# Minibinder interactions with an ABM domain-containing protein

The target was an ABM domain-containing protein from Caulobacteraceae.

Target sequence: MALMVTYDEPNVSREDYDAVRAQVGWENAPPMGCLLHMSYFDDAGFHTVDIWNSQAELDAYLAKRFNPALKVLQLPDAAPKAIDLHLVAASPALEKYFLPAAAVD

Starting binder sequence: MIPAEVLDALKELFRELAAEIARRTGSPSDPPRVRLRIFDSPEDGRTIVHLHARNGNVEVDLFLPLRD

Backbone model:
């Protein structure tokens, strides 16, 4: 089942985000199961909205890569919120070429 | 095999998404820089189209696994 995962933190800096992204190795080994990662800064702080293919892939990423990176960098633990998605859809033209996200049973 | 015109259209739509996020988050004067790459996933060997956009305020990644 695909997930929307959100994280909101007033005290994460751009430098903190960049360090975590580098420590995780996102560019060279993007996490399996991440379909969309959106992050931005506003007056309330740092925010992400992700779409993940499954809970199991998210859990593996958090346990194996993300949480250890926070510890190496001496950053606080994170508690992202996860919401099961009823549907993730793309236009039919794209579905000819790409695997769909996991669907609700 | 994916046609180049499909990749071009996808890149342009993704650019519009990233630019809209930048406008809504207060970065309208720094349009995100967009990159498309194709690589094989190290975990399962599946081919991935990766779209990346970034400016000083926004970073967006889209990972689209190709069908076999």
């Amino acid at each position: 089942m695909a997930l929307m995962v959100t994280y909101d933190e007033p005290n994460v800096s751009r430098e903190d985000y960049d360090a975590v992204r580098a420590q995780v190795g996102w560019e060279n080994a993007p996490p399996m199961g991440c379909l969309l990662h959106m992050s931005y800064f506003d007056d309330a702080g740092f925010h992400t909205v992700d779409i993940w293919n499954s809970q199991a892939e998210l859990d593996a990423y958090l346990a194996k890569r993300f949480n250890p990176a926070l510890k190496v960098l001496q950053l606080p633990d994170a508690a992202p919120k996860a919401i099961d998605l009823h549907l993730v859809a793309a236009s039919p033209a794209l579905e000819k070429y790409f695997l769909p996200a996991a669907a609700v049973d | 095999m994916i046609p180049a015109e499909v990749l071009d259209a996808l890149k342009e739509l993704f650019r519009e998404l990233a630019a809209e996020i930048a406008r809504r988050t207060g970065s309208p004067s720094d349009p995100p820089r967009v990159r498309l790459r194709i690589f094989d996933s190290p975990e399962d060997g599946r081919t991935i189209v990766h779209l990346h956009a970034r400016n000083g305020n926004v970073e967006v990644d889209l990972f689209l696994p190709l069908r076999d």

Every structure and binding outcome here was computed, and none was measured.

## The third strand and the N-terminus

Trial 1 changed Val58 to Ala and Glu59 to Ala in the binder's third strand. The predicted effect on binding was roughly neutral, so the starting design remained the baseline. Ala58 rested against target Tyr40, which valine had only grazed. Ala59 kept contact with target Tyr17 and a backbone hydrogen bond with Ser39. Losing the glutamate removed a salt bridge to target Arg21 but also its proximity to the acidic Asp18 and Glu27, so attraction and repulsion may have cancelled.

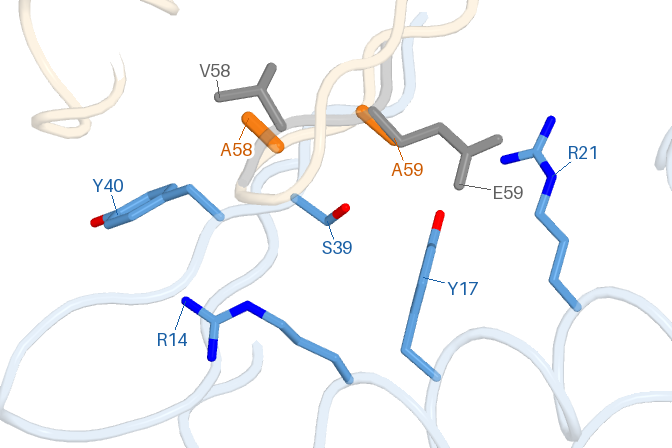
Val58 to Ala and Glu59 to Ala near target Tyr17, Arg21, Ser39 and Tyr40, with old side chains gray, new ones orange and target residues blue. Dashes in these pictures mark polar contacts in a single prediction; some don't hold up in repeat predictions, and the text doesn't count them.

Trial 2 made Ile2 to Val, in the N-terminal loop, and Phe39 to Ile, in the first strand. Predicted binding rose, and this design became the baseline. Both smaller side chains kept their partners: target Tyr97 and Phe98 for Val2, and target Pro30 for Ile39. Binder Phe63 also reached target Pro31. A closer fit against this proline-containing loop may have helped, but neither mutation was tested alone.

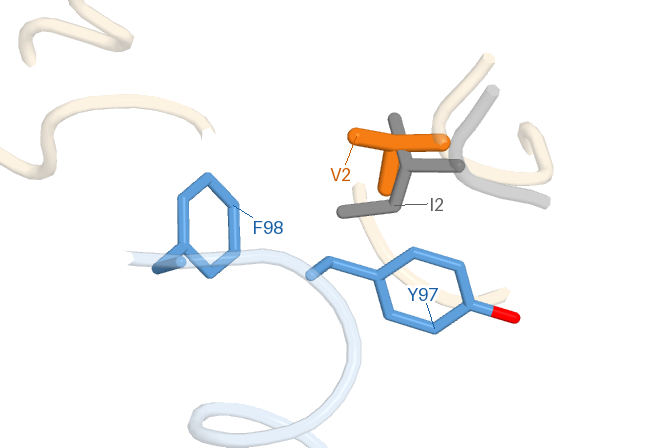
Ile2 to Val beside target Tyr97 and Phe98.

Trial 3 evaluated Ile39 to Tyr and Phe63 to His. This binder was predicted to bind more weakly than the baseline. Tyr39 still met target Pro30. In the third strand, Phe63 had nestled against target Trp26, Pro30, Pro31 and Cys34; histidine gave up the packing with the last two while hydrogen bonding to the Cys34 backbone. The smaller, more polar ring probably suited this nonpolar pocket less well, although Tyr39 may have contributed.

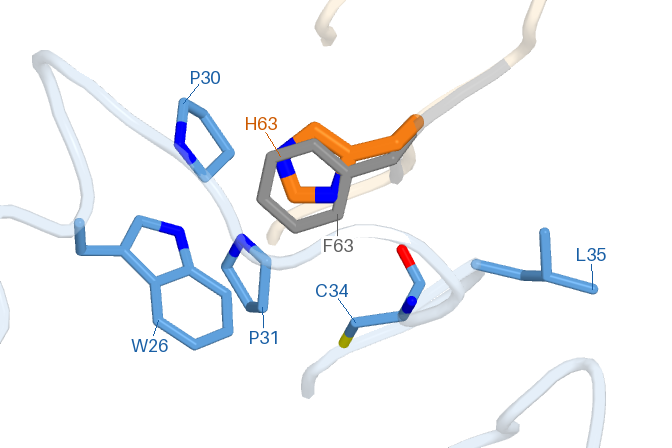
Phe63 to His among target Trp26, Pro30, Pro31 and Cys34.

## The patch around target Phe98

In trial 4, Leu10 to Ala and Leu66 to Glu were expected to lower affinity sharply. Both leucines, one in the helix and one in the C-terminal loop, had lain against target Phe98. Ala10 made no lasting target contact, and Glu66 met target Ala101 instead. Stripping hydrophobic cover from the aromatic ring was the likely cost.

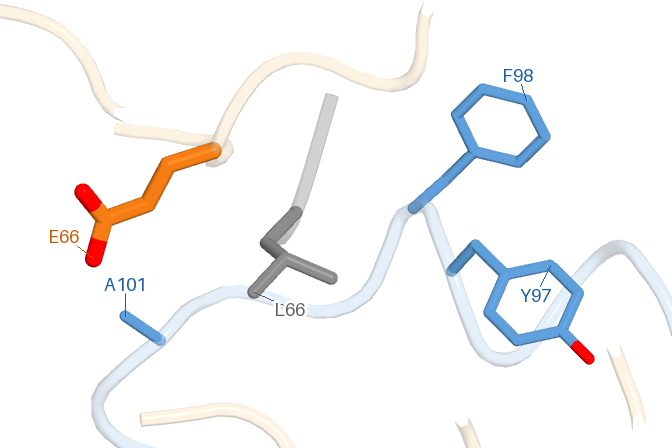
Leu66 to Glu near target Tyr97, Phe98 and Ala101.

Trial 5 introduced Asp44 to Leu and Leu64 to Asn. The predicted effect was a large reduction in binding, and no reliable complex emerged. In the baseline, Asp44 in a loop had touched target Met32, and Leu64 in the third strand had touched target Phe98. A polar amide would be a poor replacement against that ring, but without a trustworthy structure this remained conjecture.

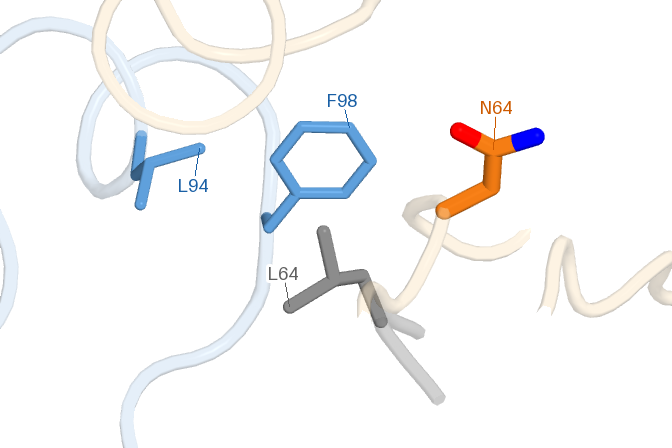
Leu64 to Asn, overlaid on the earlier design's pose, near target Leu94 and Phe98.

## The second strand and its neighbors

With His52 to Arg and Asn57 to Glu in trial 6, predicted binding dropped. His52, in the second strand, had brushed target Arg21; arginine formed a salt bridge with target Glu27 but put a positive charge beside Arg21. In the following loop, Glu57 gained a salt bridge with target Arg14 and kept the backbone pairing with Phe41, yet lost asparagine's other contacts with Phe41. The new ion pairs apparently did not repay the repulsion and lost packing.

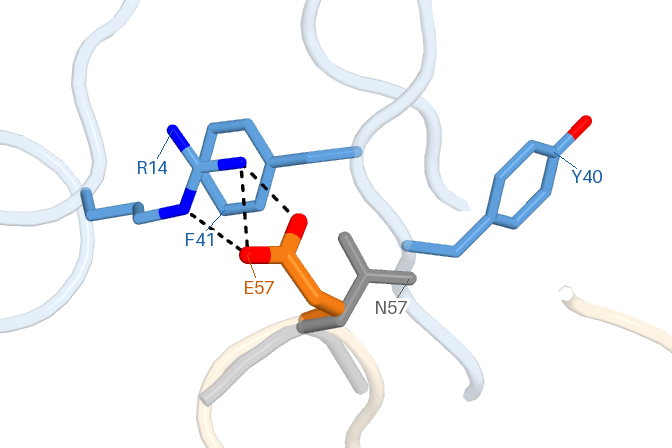
Asn57 to Glu near target Arg14, Tyr40 and Phe41.

Trial 7 tested Phe14 to Ala in the helix and Leu51 to Ser in the second strand. This binder was predicted to bind more strongly and became the baseline, keeping Val2 and Ile39. Neither position had steady contact with the target before or after, so direct contacts did not explain the gain. Elsewhere, binder Ile21 reached target Tyr40, binder Ser41 reached target Met32, and binder Arg37 formed a salt bridge with target Glu27. Smaller side chains may have let the binder settle differently.

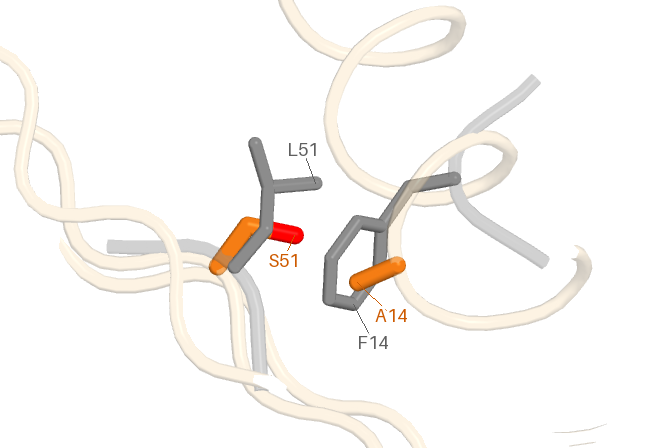
Phe14 to Ala and Leu51 to Ser, with no target residue close enough to be drawn.

In trial 8, Leu10 to Glu and Arg46 to Met were expected to lower affinity. Met46, in the second strand, touched target Met32 just as arginine had. Leu10 had covered target Leu94 and Phe98, whereas glutamate only skimmed Leu94. Together with trial 4, this suggested that position 10 needed a sizeable nonpolar side chain.

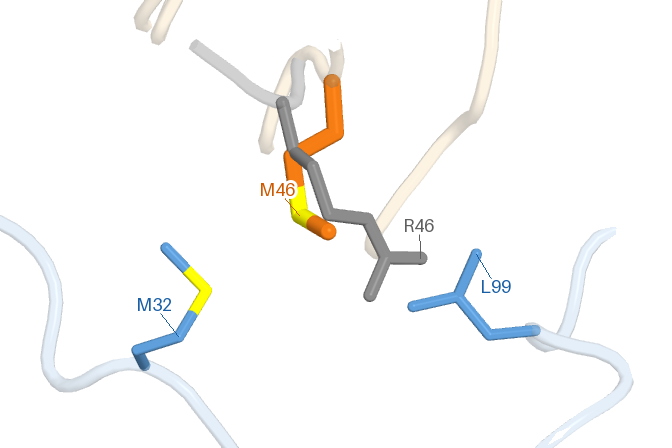
Arg46 to Met near target Met32 and Leu99.

## The helix and the flanking strands

Trial 9 changed Ile21 to Val and Thr25 to Val, both in the helix. The predicted effect was a large reduction in binding, with no dependable binding arrangement. Ile21 had spanned target Met38 and Tyr40, and Thr25 had also touched Tyr40. Valine shortened the former and removed the latter's hydroxyl, and either change could have unsettled the helix against this target strand.

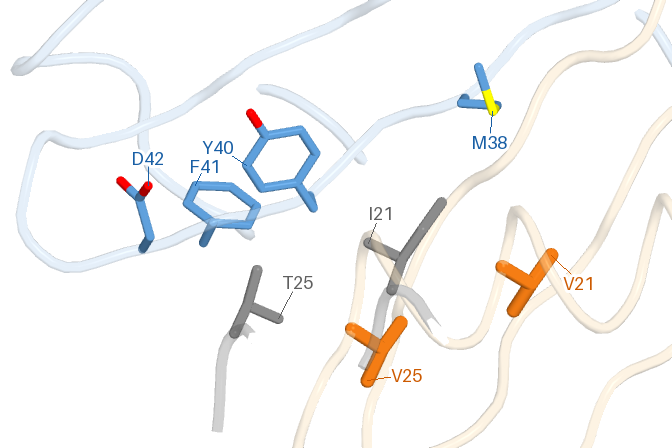
Ile21 to Val and Thr25 to Val, overlaid on the earlier design's pose, near target Met38 and Tyr40.

Given Arg37 to Lys and Leu64 to Phe in trial 10, predicted binding stayed about level, and the baseline stood. Lys37, in the first strand, kept the hydrogen bond to the backbone of target Glu27 and traded the salt bridge for a hydrogen bond to Asn28. Phe64 met target Phe98 as leucine had. Each mutation preserved its position's general chemistry, which probably explained the tolerance.

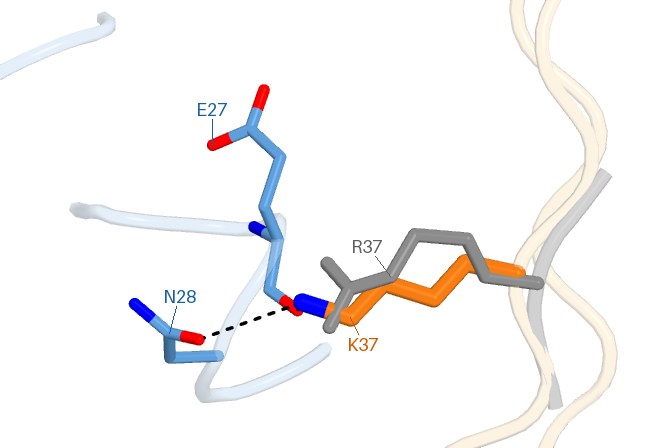
Arg37 to Lys beside target Glu27 and Asn28.

Trial 11 evaluated Val6 to Ser and Ile21 to Leu in the helix. This binder was predicted to bind far more weakly than the baseline. Val6 had leaned on target Tyr97, but serine merely grazed target Leu99. Leu21 kept target Tyr40 and lost Met38, and the binder's salt bridges to target Glu27 also disappeared. As in trial 9, isoleucine's particular shape may have mattered, though so may the loss of Val6.

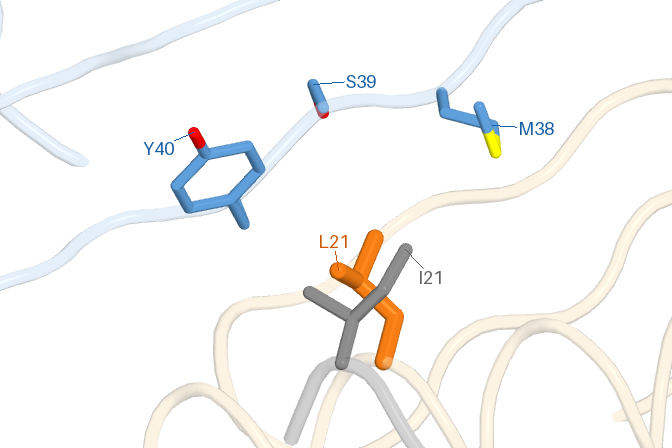
Ile21 to Leu near target Met38, Ser39 and Tyr40.

In trial 12, Arg54 to Ile and Arg67 to Met were expected to lower affinity greatly, and the binder could not be placed with confidence. Arg54, in the second strand, had sat near the like-charged target Arg14. Arg67, near the C-terminus, had lain along target Tyr97, Phe98 and Leu99 and hydrogen bonded to the backbones of Glu95 and Tyr97. Methionine's side chain could not donate a hydrogen bond, which may have outweighed any relief of repulsion at position 54.

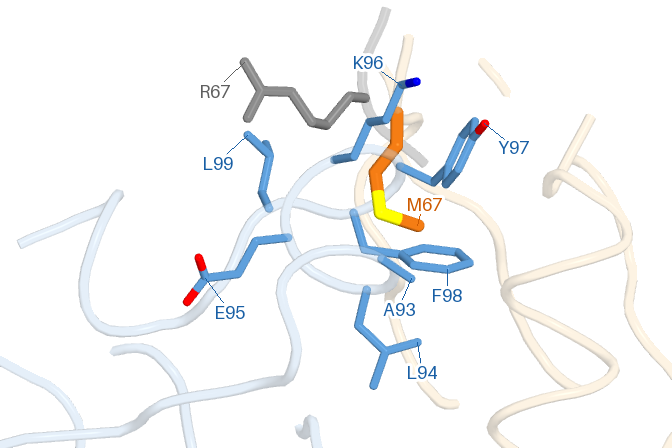
Arg67 to Met, overlaid on the earlier design's pose, near target Glu95, Tyr97, Phe98 and Leu99.

## The target's loop from Trp26 to Cys34

Trial 13 made Asp44 to Glu and Phe63 to Arg. The predicted effect was a large reduction in binding, without a credible docked structure. Asp44 had made only slight contact with target Met32, while Phe63 had filled the pocket beside target Trp26 and Pro30. A charge in that nonpolar pocket was the likelier problem, consistent with trial 3. However, both trials altering Asp44 had lost the complex, so it could not be dismissed.

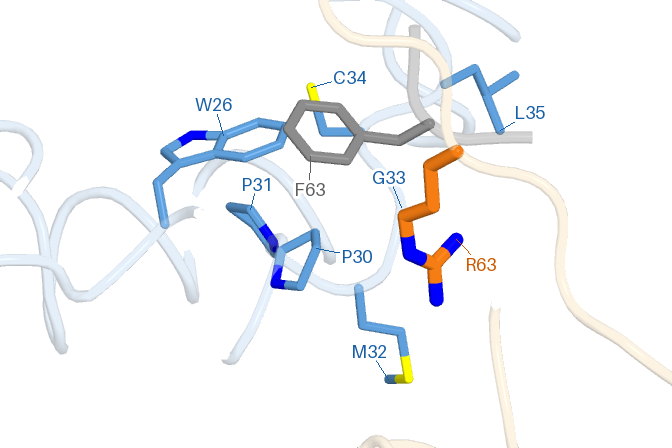
Phe63 to Arg among target Trp26, Pro30, Pro31 and Cys34.

With Leu17 to Phe and His50 to Arg in trial 14, predicted binding fell steeply. In the helix, Phe17 packed against target Leu36 and Met38, where leucine had hardly reached Leu36. In the second strand, His50 had lightly touched target Arg21; Arg50 paired with target Glu27 but brought like charge near Arg21, echoing trial 6. Binder residues 41 to 43 lost their packing against target Ala29 and Met32, suggesting that the added bulk or charge shifted the interface.

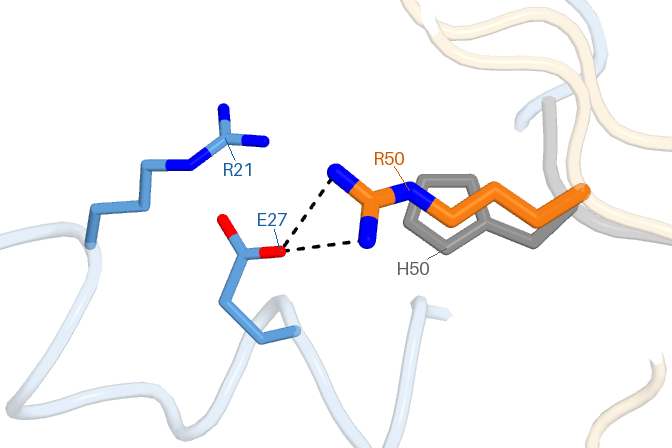
His50 to Arg near target Arg21 and Glu27.

Trial 15 tested Glu43 to Gly and Arg54 to Leu. This binder was predicted to bind much more weakly, and its position on the target was uncertain. Glu43, in a loop, had touched target Met32 and formed a salt bridge with target Arg65; glycine could do neither and might loosen the loop. As in trial 12, replacing Arg54 with a hydrophobic residue brought no evident benefit, despite removing a charge near target Arg14.

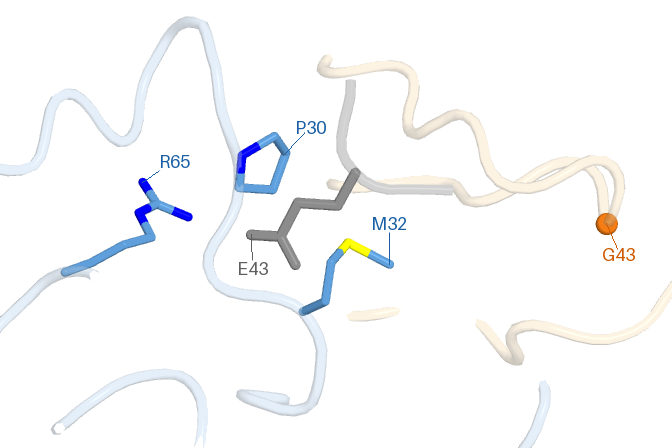
Glu43 to Gly, overlaid on the earlier design's pose, near target Pro30, Met32 and Arg65.

## The target strand from Leu35 to Phe41

In trial 16, Thr25 to Val and Asn57 to His were expected to lower affinity severely, and no convincing complex formed in the model. Thr25 had touched target Tyr40, while Asn57 had hydrogen bonded to target Arg14 and rested on Phe41. Histidine may have fitted that space poorly, though the valine was shared with trial 9 and was equally suspect.

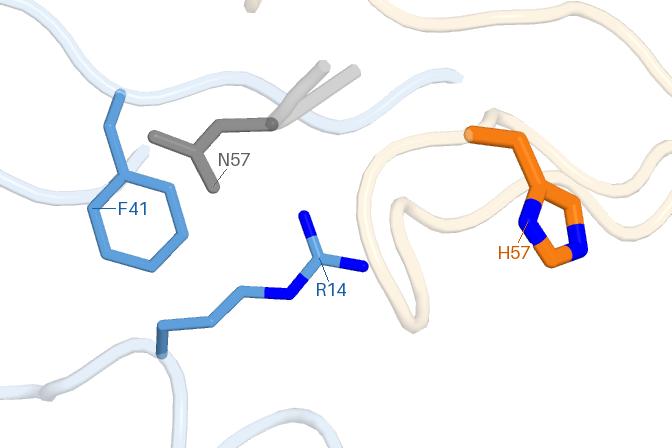
Asn57 to His, overlaid on the earlier design's pose, near target Arg14 and Phe41.

Trial 17 introduced Thr25 to Trp and Leu64 to Trp. The predicted effect was a large reduction in binding, again without a reliable placement. The original residues had met target Tyr40 and Phe98, respectively, and tryptophan may have crowded either site. Position 64 had accepted phenylalanine, so an aromatic ring as such was unlikely to be the problem.

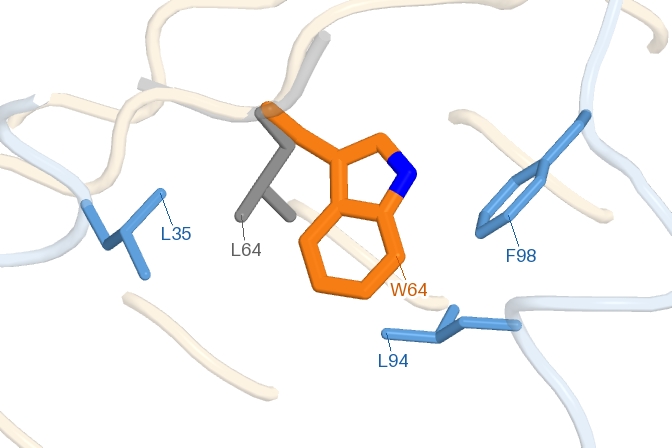
Leu64 to Trp near target Leu35, Leu94 and Phe98.

Given Asp61 to Glu and Arg67 to Pro in trial 18, predicted binding dropped sharply. Glu61, in the third strand, kept the salt bridge to target Arg21 and backbone pairing with His37. It traded packing against target Trp26 for a hydrogen bond, and approached the like-charged Glu27. Pro67, which had no backbone NH to donate, lost all of arginine's contacts, and binder Val2 left target Tyr97 and Phe98. Release of this aromatic patch probably contributed.

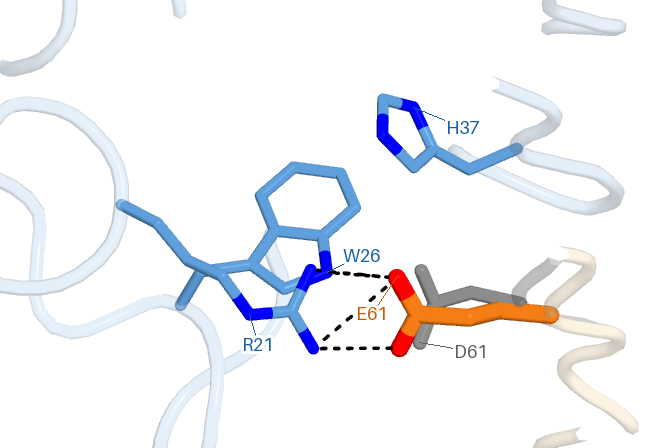
Asp61 to Glu near target Arg21, Trp26 and His37.

## What the target wanted from a binder

The best design came from trial 7 and carried Ile2 to Val, Phe14 to Ala, Phe39 to Ile and Leu51 to Ser. It was predicted to bind far better than the starting design, with a confidently modelled interface.

Final binder sequence: MVPAEVLDALKELARELAAEIARRTGSPSDPPRVRLRIIDSPEDGRTIVHSHARNGNVEVDLFLPLRD

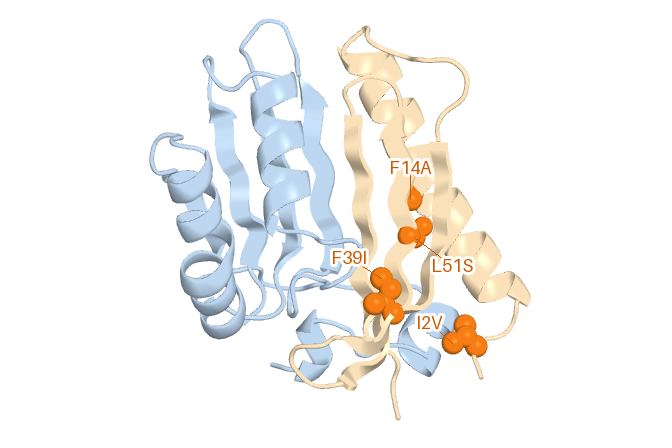
The whole final complex, with the target pale blue, the binder pale orange and side chains that differ from the start as orange spheres.

The predictions favored a binder strand paired with the target's backbone at Leu35, His37 and Ser39, flanked by fitted nonpolar contacts. Around target Tyr97 and Phe98, they favored valines at binder positions 2 and 6, leucines at 10 and 66, leucine or phenylalanine at 64, and Arg67 for both packing and hydrogen bonds. Binder Phe63 suited the pocket by target Trp26 and Pro30, while binder Ile21 and Thr25 suited the surface at target Met38 and Tyr40.

Among polar contacts, the favored designs kept binder Asp61 against target Arg21, Glu43 against target Arg65, Asn57 near target Arg14, and a basic residue at position 37 near target Glu27. Away from the interface, they had small side chains at binder positions 14 and 51.

The predictions disfavored polar or charged replacements on the hydrophobic patches, arginines near target Arg21, and variants replacing binder Thr25 or Arg54. Because mutations always came in pairs, these preferences remained inferences, but preserving nonpolar fit appeared to matter more than adding salt bridges.